Q: The target is a DUF3052 domain-containing protein from Rhizobium: MLINVPDGLAEISRFEGFATVERVFPTAPDRQFDYIHVFETHRVALEEMAAALFRVVRPDGMIWISWPKKNSKVPTSITEDALREILLPTGLVDVKVCAIDETWSGLKFMIRKELRNSL

The starting antibody Fv, with its heavy chain (HC) and light chain (LC) each numbered sequentially, is: VH: EVQLVESGGGLVQPGGSLRLSCAASGFTDRLSTVHWVRQAPGKGLEWVASIYLVGGLTSYADSVKGRFTISADTSKNTAYLQMNSLRAEDTAVYYCARFRLRASYSGGELKYSLDAYWGQGTLVTVSS VL: DIQMTQSPSSLSASVGDRVTITCRASQSISDWLAWYQQKPGKAPKLLIYSASSLQSGVPSRFSGSRSGTDFTLTISSLQPEDFATYYCQQYLGLMLTFGQGTKVEIK

Predicted complex (target, then binder):
Amino acid sequence: MLINVPDGLAEISRFEGFATVERVFPTAPDRQFDYIHVFETHRVALEEMAAALFRVVRPDGMIWISWPKKNSKVPTSITEDALREILLPTGLVDVKVCAIDETWSGLKFMIRKELRNSL
Amino acid sequence: EVQLVESGGGLVQPGGSLRLSCAASGFTDRLSTVHWVRQAPGKGLEWVASIYLVGGLTSYADSVKGRFTISADTSKNTAYLQMNSLRAEDTAVYYCARFRLRASYSGGELKYSLDAYWGQGTLVTVSS
Amino acid sequence: DIQMTQSPSSLSASVGDRVTITCRASQSISDWLAWYQQKPGKAPKLLIYSASSLQSGVPSRFSGSRSGTDFTLTISSLQPEDFATYYCQQYLGLMLTFGQGTKVEIK
Repeated sequence: MLINVPDGLAEISRFEGFATVERVFPTAPDRQFDYIHVFETHRVALEEMAAALFRVVRPDGMIWISWPKKNSKVPTSITEDALREILLPTGLVDVKVCAIDETWSGLKFMIRKELRNSL
Repeated sequence: EVQLVESGGGLVQPGGSLRLSCAASGFTDRLSTVHWVRQAPGKGLEWVASIYLVGGLTSYADSVKGRFTISADTSKNTAYLQMNSLRAEDTAVYYCARFRLRASYSGGELKYSLDAYWGQGTLVTVSS
Repeated sequence: DIQMTQSPSSLSASVGDRVTITCRASQSISDWLAWYQQKPGKAPKLLIYSASSLQSGVPSRFSGSRSGTDFTLTISSLQPEDFATYYCQQYLGLMLTFGQGTKVEIK
């Protein structure tokens, strides 16, 4: 599932392997997605999707959150620490950080390994 | 300073219902989780239910599933525990707690901290 | 469900003694463990978070450690005000689990 893909990365949204490319997923069934990638610049918007991200990802699936790098010219209220503060309370944990391109950073989240068998 | 005040406790007959409230005052953060924890007379602490305030993700102890419902009204800074089909073994002091996880890099190392706030408790007695 | 097995259920010790309380988790919980102190008629007070991190305002005689799924709370030199019941509590996700508690009594 892809959310808010930037114009410069539009080729990602054209892959037929992605089930959903949209801004709304609260109605999606539980534990449906093995891959979710959210591009976001507004902290409040990410806060409001956090519980749904945990609900819809498969226990062994991954969630990537991308936000603008400091040296991009894209304004953002998101920081790396903010992502952790928003997503950790759900039972997710950050596992990897990387650059997506010259504009976007990415942080990979997964359900904590210790929780997966009880879901 | 964050303060939590539980209310709604009292005496109720078996099979009855009560609704507990946990009102927060002072600084309140929507990234908090709210927990109900009970303690029967002379017994240990027992977790009852939790809610993540943003988006309403919930979890329940097996002993209360199907009978109790946790909810929140963030506009009132208040969480609730609706207790139905009460039993004698539900007799306890019910505490409300708010947890807030924080993360930071310090000295090149990721660190997590926990802010934990507790109310004073409200007594629920289930007796004929 | 994650079970927390706490021992001993009670102990008696003298002022100045080293006291050790243990919890074992039924599965890995990483460092997602807290220790609480509770005095009669009061809400629990957080002592240790993340298995070993001392909460602000808690005396340095309290410490926590982890070895695998075994967690330890240590009071290096017991004081009269440390008479209380102690609980471990896992917070891996939204489900919380408490140990059974350890009542520490002063001889």

A: Every structure and binding outcome here comes from prediction, not measurement.

Q: True or false: changing HC leucine 31 to isoleucine, LC isoleucine 29 to alanine and LC leucine 92 to tyrosine would cost binding.

A: True, predicted binding falls sharply, so the starting design remains the incumbent. Its HC Leu31 rests against target Glu47, Glu85 and Ile86, while LC Ile29 grazes target Glu114. LC Leu92, in CDR-L3, packs against target Arg112, Glu114 and Leu115, and its backbone hydrogen-bonds to that arginine. The mutant cannot be placed reliably, leaving the cause unknown.

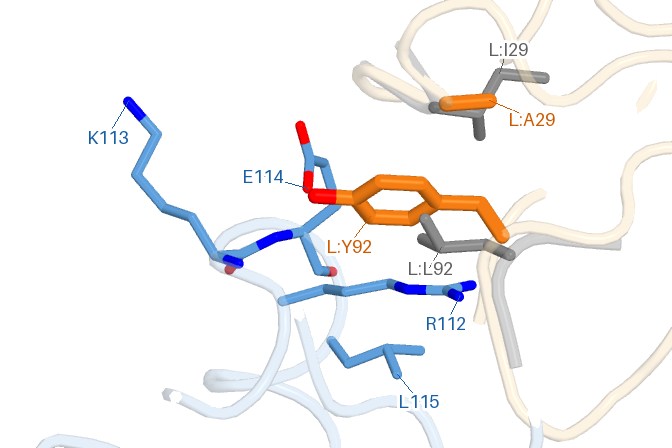
LC leucine 92 to tyrosine and isoleucine 29 to alanine are overlaid on the earlier pose, with old side chains gray, new ones orange, and target Arg112, Lys113, Glu114 and Leu115 blue. Dashes in these pictures mark polar contacts in a single prediction; only those that persist from model to model count as bonds in the text.

Q: Tell me plainly whether HC valine 54 to threonine, HC alanine 103 to serine and LC tryptophan 32 to isoleucine help or harm.

A: They harm predicted binding badly. HC Val54 lies against target Glu47, HC Ala103 against target Arg84, and LC Trp32 against target Arg112. Adding hydroxyls and removing a broad ring may spoil that packing, but no dependable pose emerges to show it.

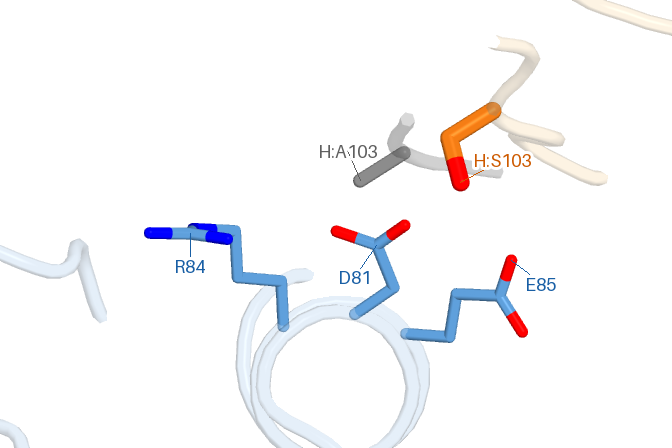
HC alanine 103 to serine is overlaid on the earlier pose beside target Asp81, Arg84 and Glu85.

Q: Is HC leucine 101 to valine with LC leucine 92 to phenylalanine expected to enhance or reduce affinity?

A: It is expected to reduce it greatly. HC Leu101, in CDR-H3, covers target Leu88 and Pro89, a hydrophobic helical patch. Valine may fall short of it, or phenylalanine may crowd the LC site, though the new contacts are uncertain.

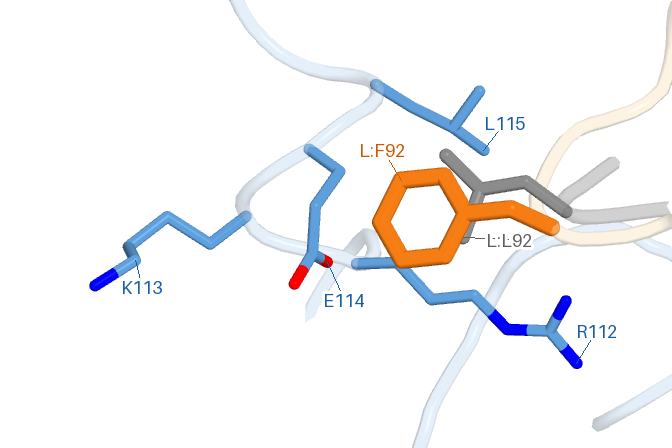
LC leucine 92 to phenylalanine is overlaid on the earlier pose near target Arg112, Glu114 and Leu115.

Q: Any binding benefit from HC leucine 31 to tyrosine with HC tyrosine 105 to arginine?

A: Yes, a large predicted benefit, and this mutant becomes the incumbent. HC Tyr31, in CDR-H1, keeps leucine's packing partners and adds hydrogen bonds to target Arg43 and Glu47. HC Arg105 trades light contacts for an awkward proximity to positively charged target Arg84. HC Tyr52 gains a hydrogen bond to the backbone of target Glu85, while HC Ala103 loses its bond to that residue. The added bonds plausibly help, but neither mutation is tested alone.

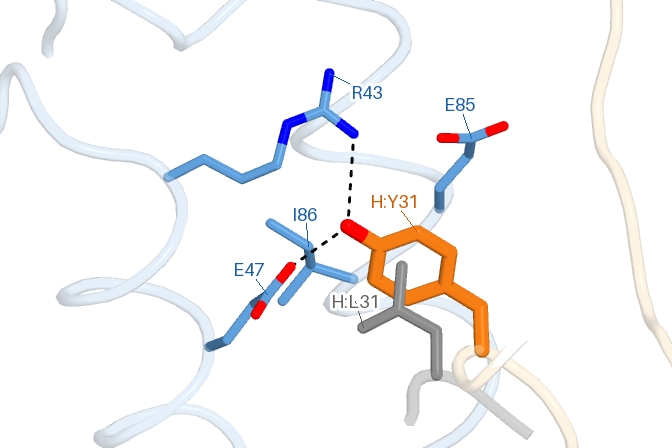
HC leucine 31 to tyrosine appears with target Arg43, Glu47, Glu85 and Ile86.

Q: With LC isoleucine 29 to arginine, serine 30 to lysine and leucine 92 to tyrosine, is the mutant stronger or weaker than the incumbent?

A: Much weaker, as modelled, with no trustworthy placement. LC Ile29 and Ser30, in CDR-L1, only brush target Glu114. Positive charges might suit that acid, but any benefit could be outweighed by disturbing LC Leu92's packing.

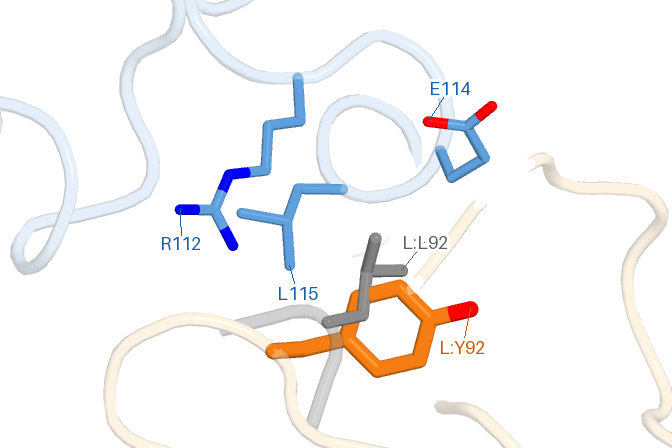
LC leucine 92 to tyrosine is overlaid on the earlier pose beside target Arg112, Glu114 and Leu115.

Q: True or false: HC tyrosine 52 to asparagine, leucine 57 to glutamine and leucine 101 to tyrosine would sacrifice some binding.

A: True, the computed loss is large. In CDR-H2, HC Tyr52 hydrogen-bonds to the target backbone at Glu85 and Ile86, and HC Leu57 meets target Phe54 and Thr90. HC Leu101 covers target Leu88. More polar replacements probably suit this largely nonpolar surface poorly, although the mutant's arrangement is unresolved.

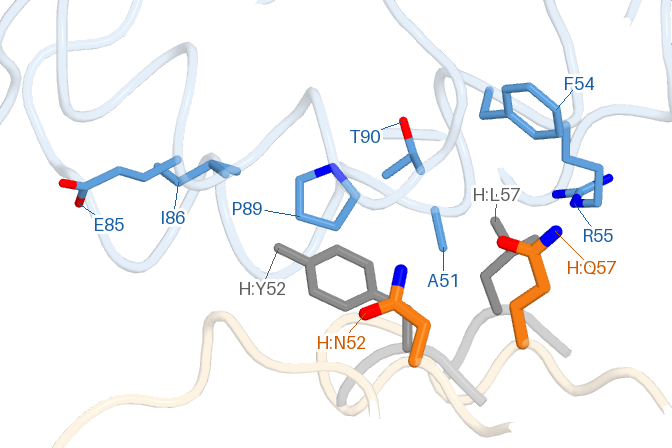
HC tyrosine 52 to asparagine and leucine 57 to glutamine appear with target Phe54, Ile86, Pro89 and Thr90.

Q: Plainly, do HC leucine 57 to tyrosine, LC isoleucine 29 to tyrosine and LC leucine 94 to aspartate help or harm?

A: They do severe harm in the prediction. Tyrosine may be too bulky for HC Leu57's place beside target Phe54, and aspartate puts a charge where LC Leu94 skims target Pro89. Without a credible pose, both explanations are guesses.

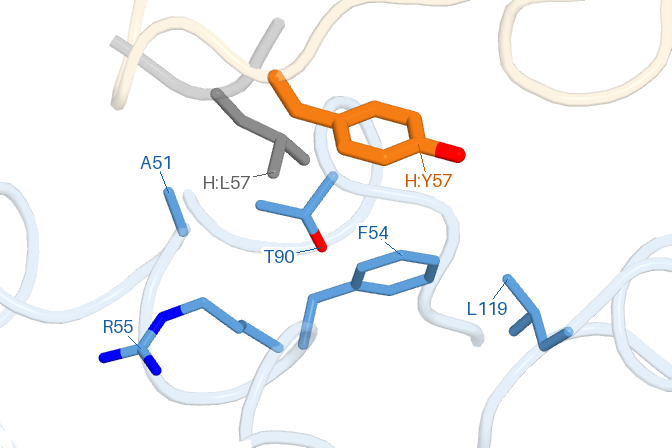
HC leucine 57 to tyrosine is shown with target Ala51, Phe54, Arg55 and Thr90.

Q: Should HC tyrosine 52 to methionine with HC alanine 103 to glutamate raise or lower affinity?

A: It is expected to lower it substantially. HC Met52 still touches target Pro89 and Thr90 but loses tyrosine's hydrogen bonds to the backbone. HC Glu103 gains a salt bridge to target Arg84, yet also approaches negatively charged target Asp94. Lost bonds and repulsion may outweigh the bridge.

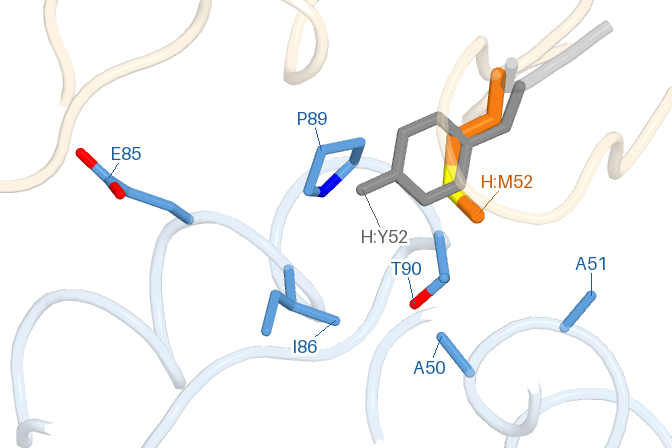
HC tyrosine 52 to methionine appears with target Glu85, Ile86, Pro89 and Thr90.

Q: Any gain from HC tyrosine 31 to alanine, HC arginine 105 to tyrosine and LC leucine 92 to asparagine?

A: None, together they are a major predicted liability. HC Ala31 hardly reaches the target, giving up tyrosine's hydrogen bonds and packing. HC Tyr105 makes only glancing contact. LC Asn92 hydrogen-bonds to target Arg112 but lacks leucine's packing. Thinner contact on both chains is a likely explanation.

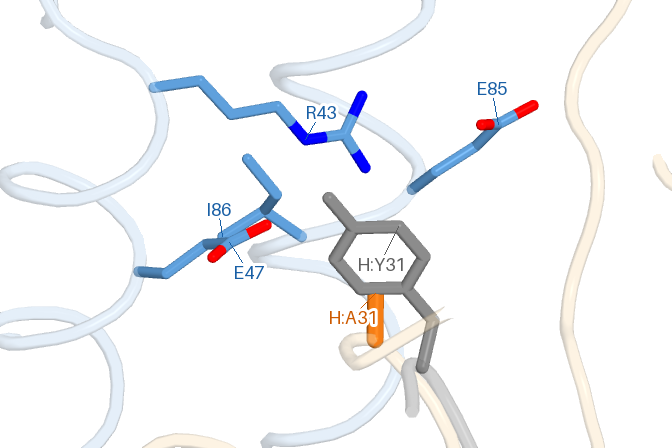
HC tyrosine 31 to alanine is shown with target Arg43, Glu47, Glu85 and Ile86.

Q: Do HC tyrosine 52 to methionine, HC leucine 101 to arginine and LC serine 28 to arginine make a stronger or weaker binder?

A: One predicted to be far weaker. HC Met52 again lacks the hydrogen bonds to the target backbone. HC Arg101 exchanges packing against target Leu88 for a position near target Arg112, which probably repels it. LC Arg28, like the serine, merely grazes target Glu114.

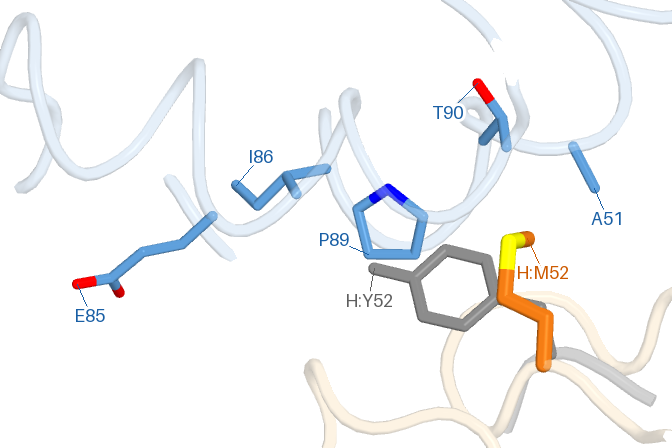
HC tyrosine 52 to methionine is drawn with target Ala51, Ile86, Pro89 and Thr90.

Q: True or false: HC tyrosine 31 to leucine, arginine 105 to tyrosine and leucine 110 to tyrosine would cost binding.

A: True, modelled binding drops steeply, and no reliable complex emerges. This mutant is simply the starting design with tyrosine replacing HC Leu110, which packs against target Arg84. That suggests the larger ring fits poorly in this part of CDR-H3, on top of undoing the earlier gain.

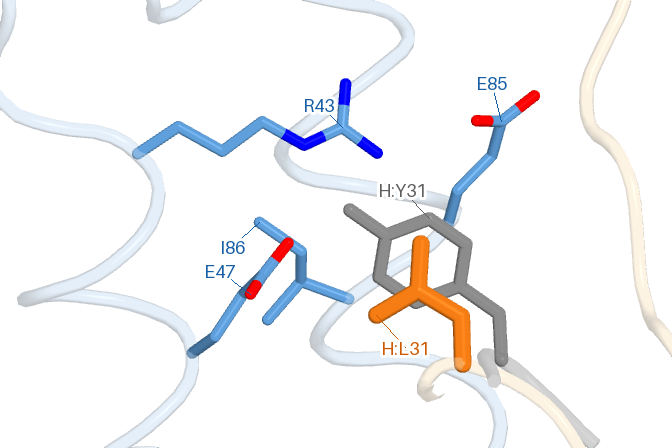
HC tyrosine 31 to leucine appears with target Arg43, Glu47, Glu85 and Ile86.

Q: Tell me whether HC tyrosine 52 to phenylalanine with HC glycine 55 to serine helps or harms.

A: It greatly harms predicted binding. HC Phe52 keeps the ring's packing against target Ile86, Pro89 and Thr90, but has no hydroxyl to bond with the backbone. HC Ser55, like glycine, scarcely meets the target. The hydroxyl therefore looks important, though losing glycine's flexibility could also contribute.

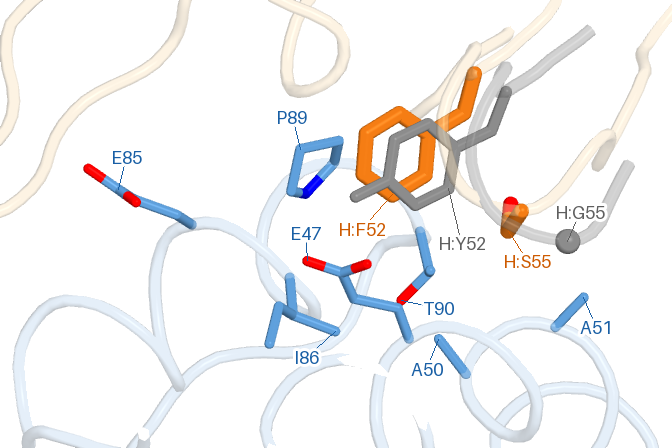
HC tyrosine 52 to phenylalanine and glycine 55 to serine appear with target Glu47, Ala51, Glu85, Ile86 and Pro89.

Q: Are HC threonine 33 to glycine, HC leucine 57 to phenylalanine and LC serine 28 to tyrosine expected to enhance or reduce affinity?

A: A large reduction is expected. HC Thr33 lightly touches target Pro89, as LC Ser28 does target Glu114. Glycine may loosen CDR-H1, or phenylalanine may crowd target Phe54 and Thr90, but the pose is too uncertain to tell.

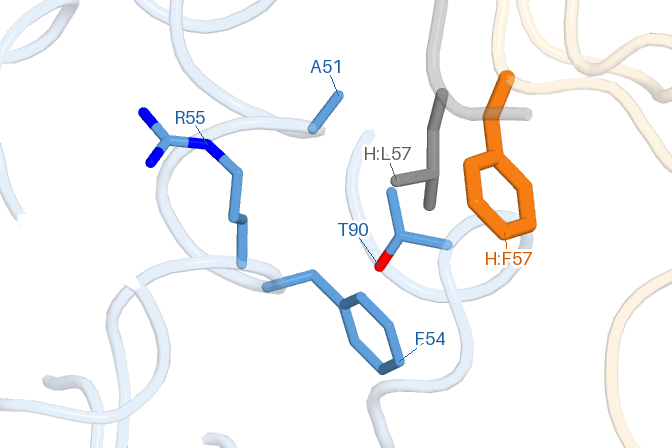
HC leucine 57 to phenylalanine is shown with target Ala51, Phe54, Arg55 and Thr90.

Q: Any benefit from HC tyrosine 31 to leucine, threonine 33 to isoleucine and alanine 103 to valine?

A: Yes, a predicted benefit, making this the incumbent. HC Ile33 now packs against target Pro89. HC Val103 turns alanine's faint contact into packing against target Asp81, Arg84 and Glu85, with a backbone hydrogen bond to the last. HC Arg105 gains a salt bridge to target Asp81. Together these seem to outweigh losing HC Tyr31's hydrogen bonds and HC Tyr52's bond to target Glu85.

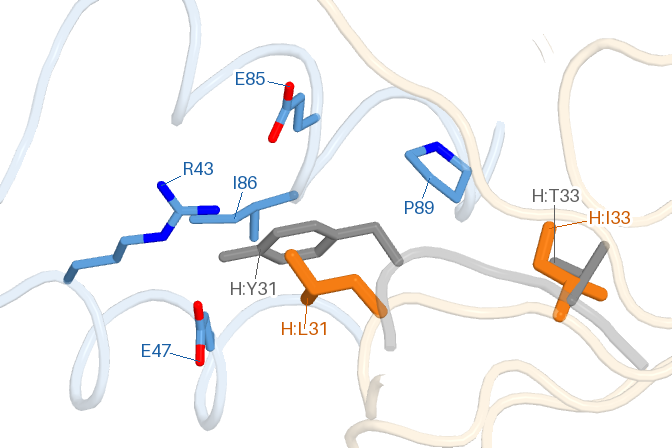
HC tyrosine 31 to leucine and threonine 33 to isoleucine appear with target Arg43, Glu47, Ile86 and Pro89.

Q: Which design is best overall?

A: That last mutant, predicted to bind far better than the start, with a confidently modelled interface. It carries HC threonine 33 to isoleucine, alanine 103 to valine and tyrosine 105 to arginine: VH: EVQLVESGGGLVQPGGSLRLSCAASGFTDRLSIVHWVRQAPGKGLEWVASIYLVGGLTSYADSVKGRFTISADTSKNTAYLQMNSLRAEDTAVYYCARFRLRVSRSGGELKYSLDAYWGQGTLVTVSS VL: DIQMTQSPSSLSASVGDRVTITCRASQSISDWLAWYQQKPGKAPKLLIYSASSLQSGVPSRFSGSRSGTDFTLTISSLQPEDFATYYCQQYLGLMLTFGQGTKVEIK

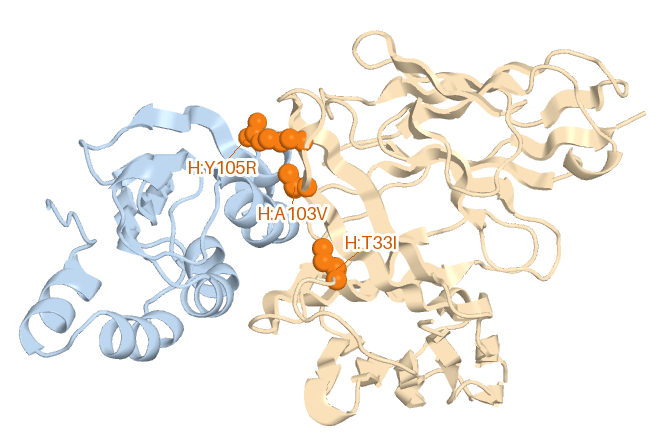
The final complex shows the target pale blue, the binder pale orange, and side chains differing from the start as orange spheres.

Q: What does this target want from a binder?

A: The predictions favor aliphatic packing along the target's helical surface from Asp81 to Thr90, supplied by HC Ile33, Leu57, Leu101, Val103 and Leu110. They also favor HC Tyr52, whose ring packs there while its hydroxyl reaches the backbone. HC position 31 accommodates leucine or tyrosine, and LC Leu92 suits target Arg112. Around this core, HC Arg30 pairs with target Glu47, HC Arg100 with target Glu85, and HC Arg105 with target Glu80 and Asp81.

They disfavor mutants that remove HC Tyr52's hydroxyl, shrink HC position 31 to alanine, or swap the leucines at HC 57, HC 101 and LC 92 for aromatic or polar residues. New charges facing like charges at target Asp94 or Arg112 also look risky. Because the mutations come in groups, each single-position preference remains an inference.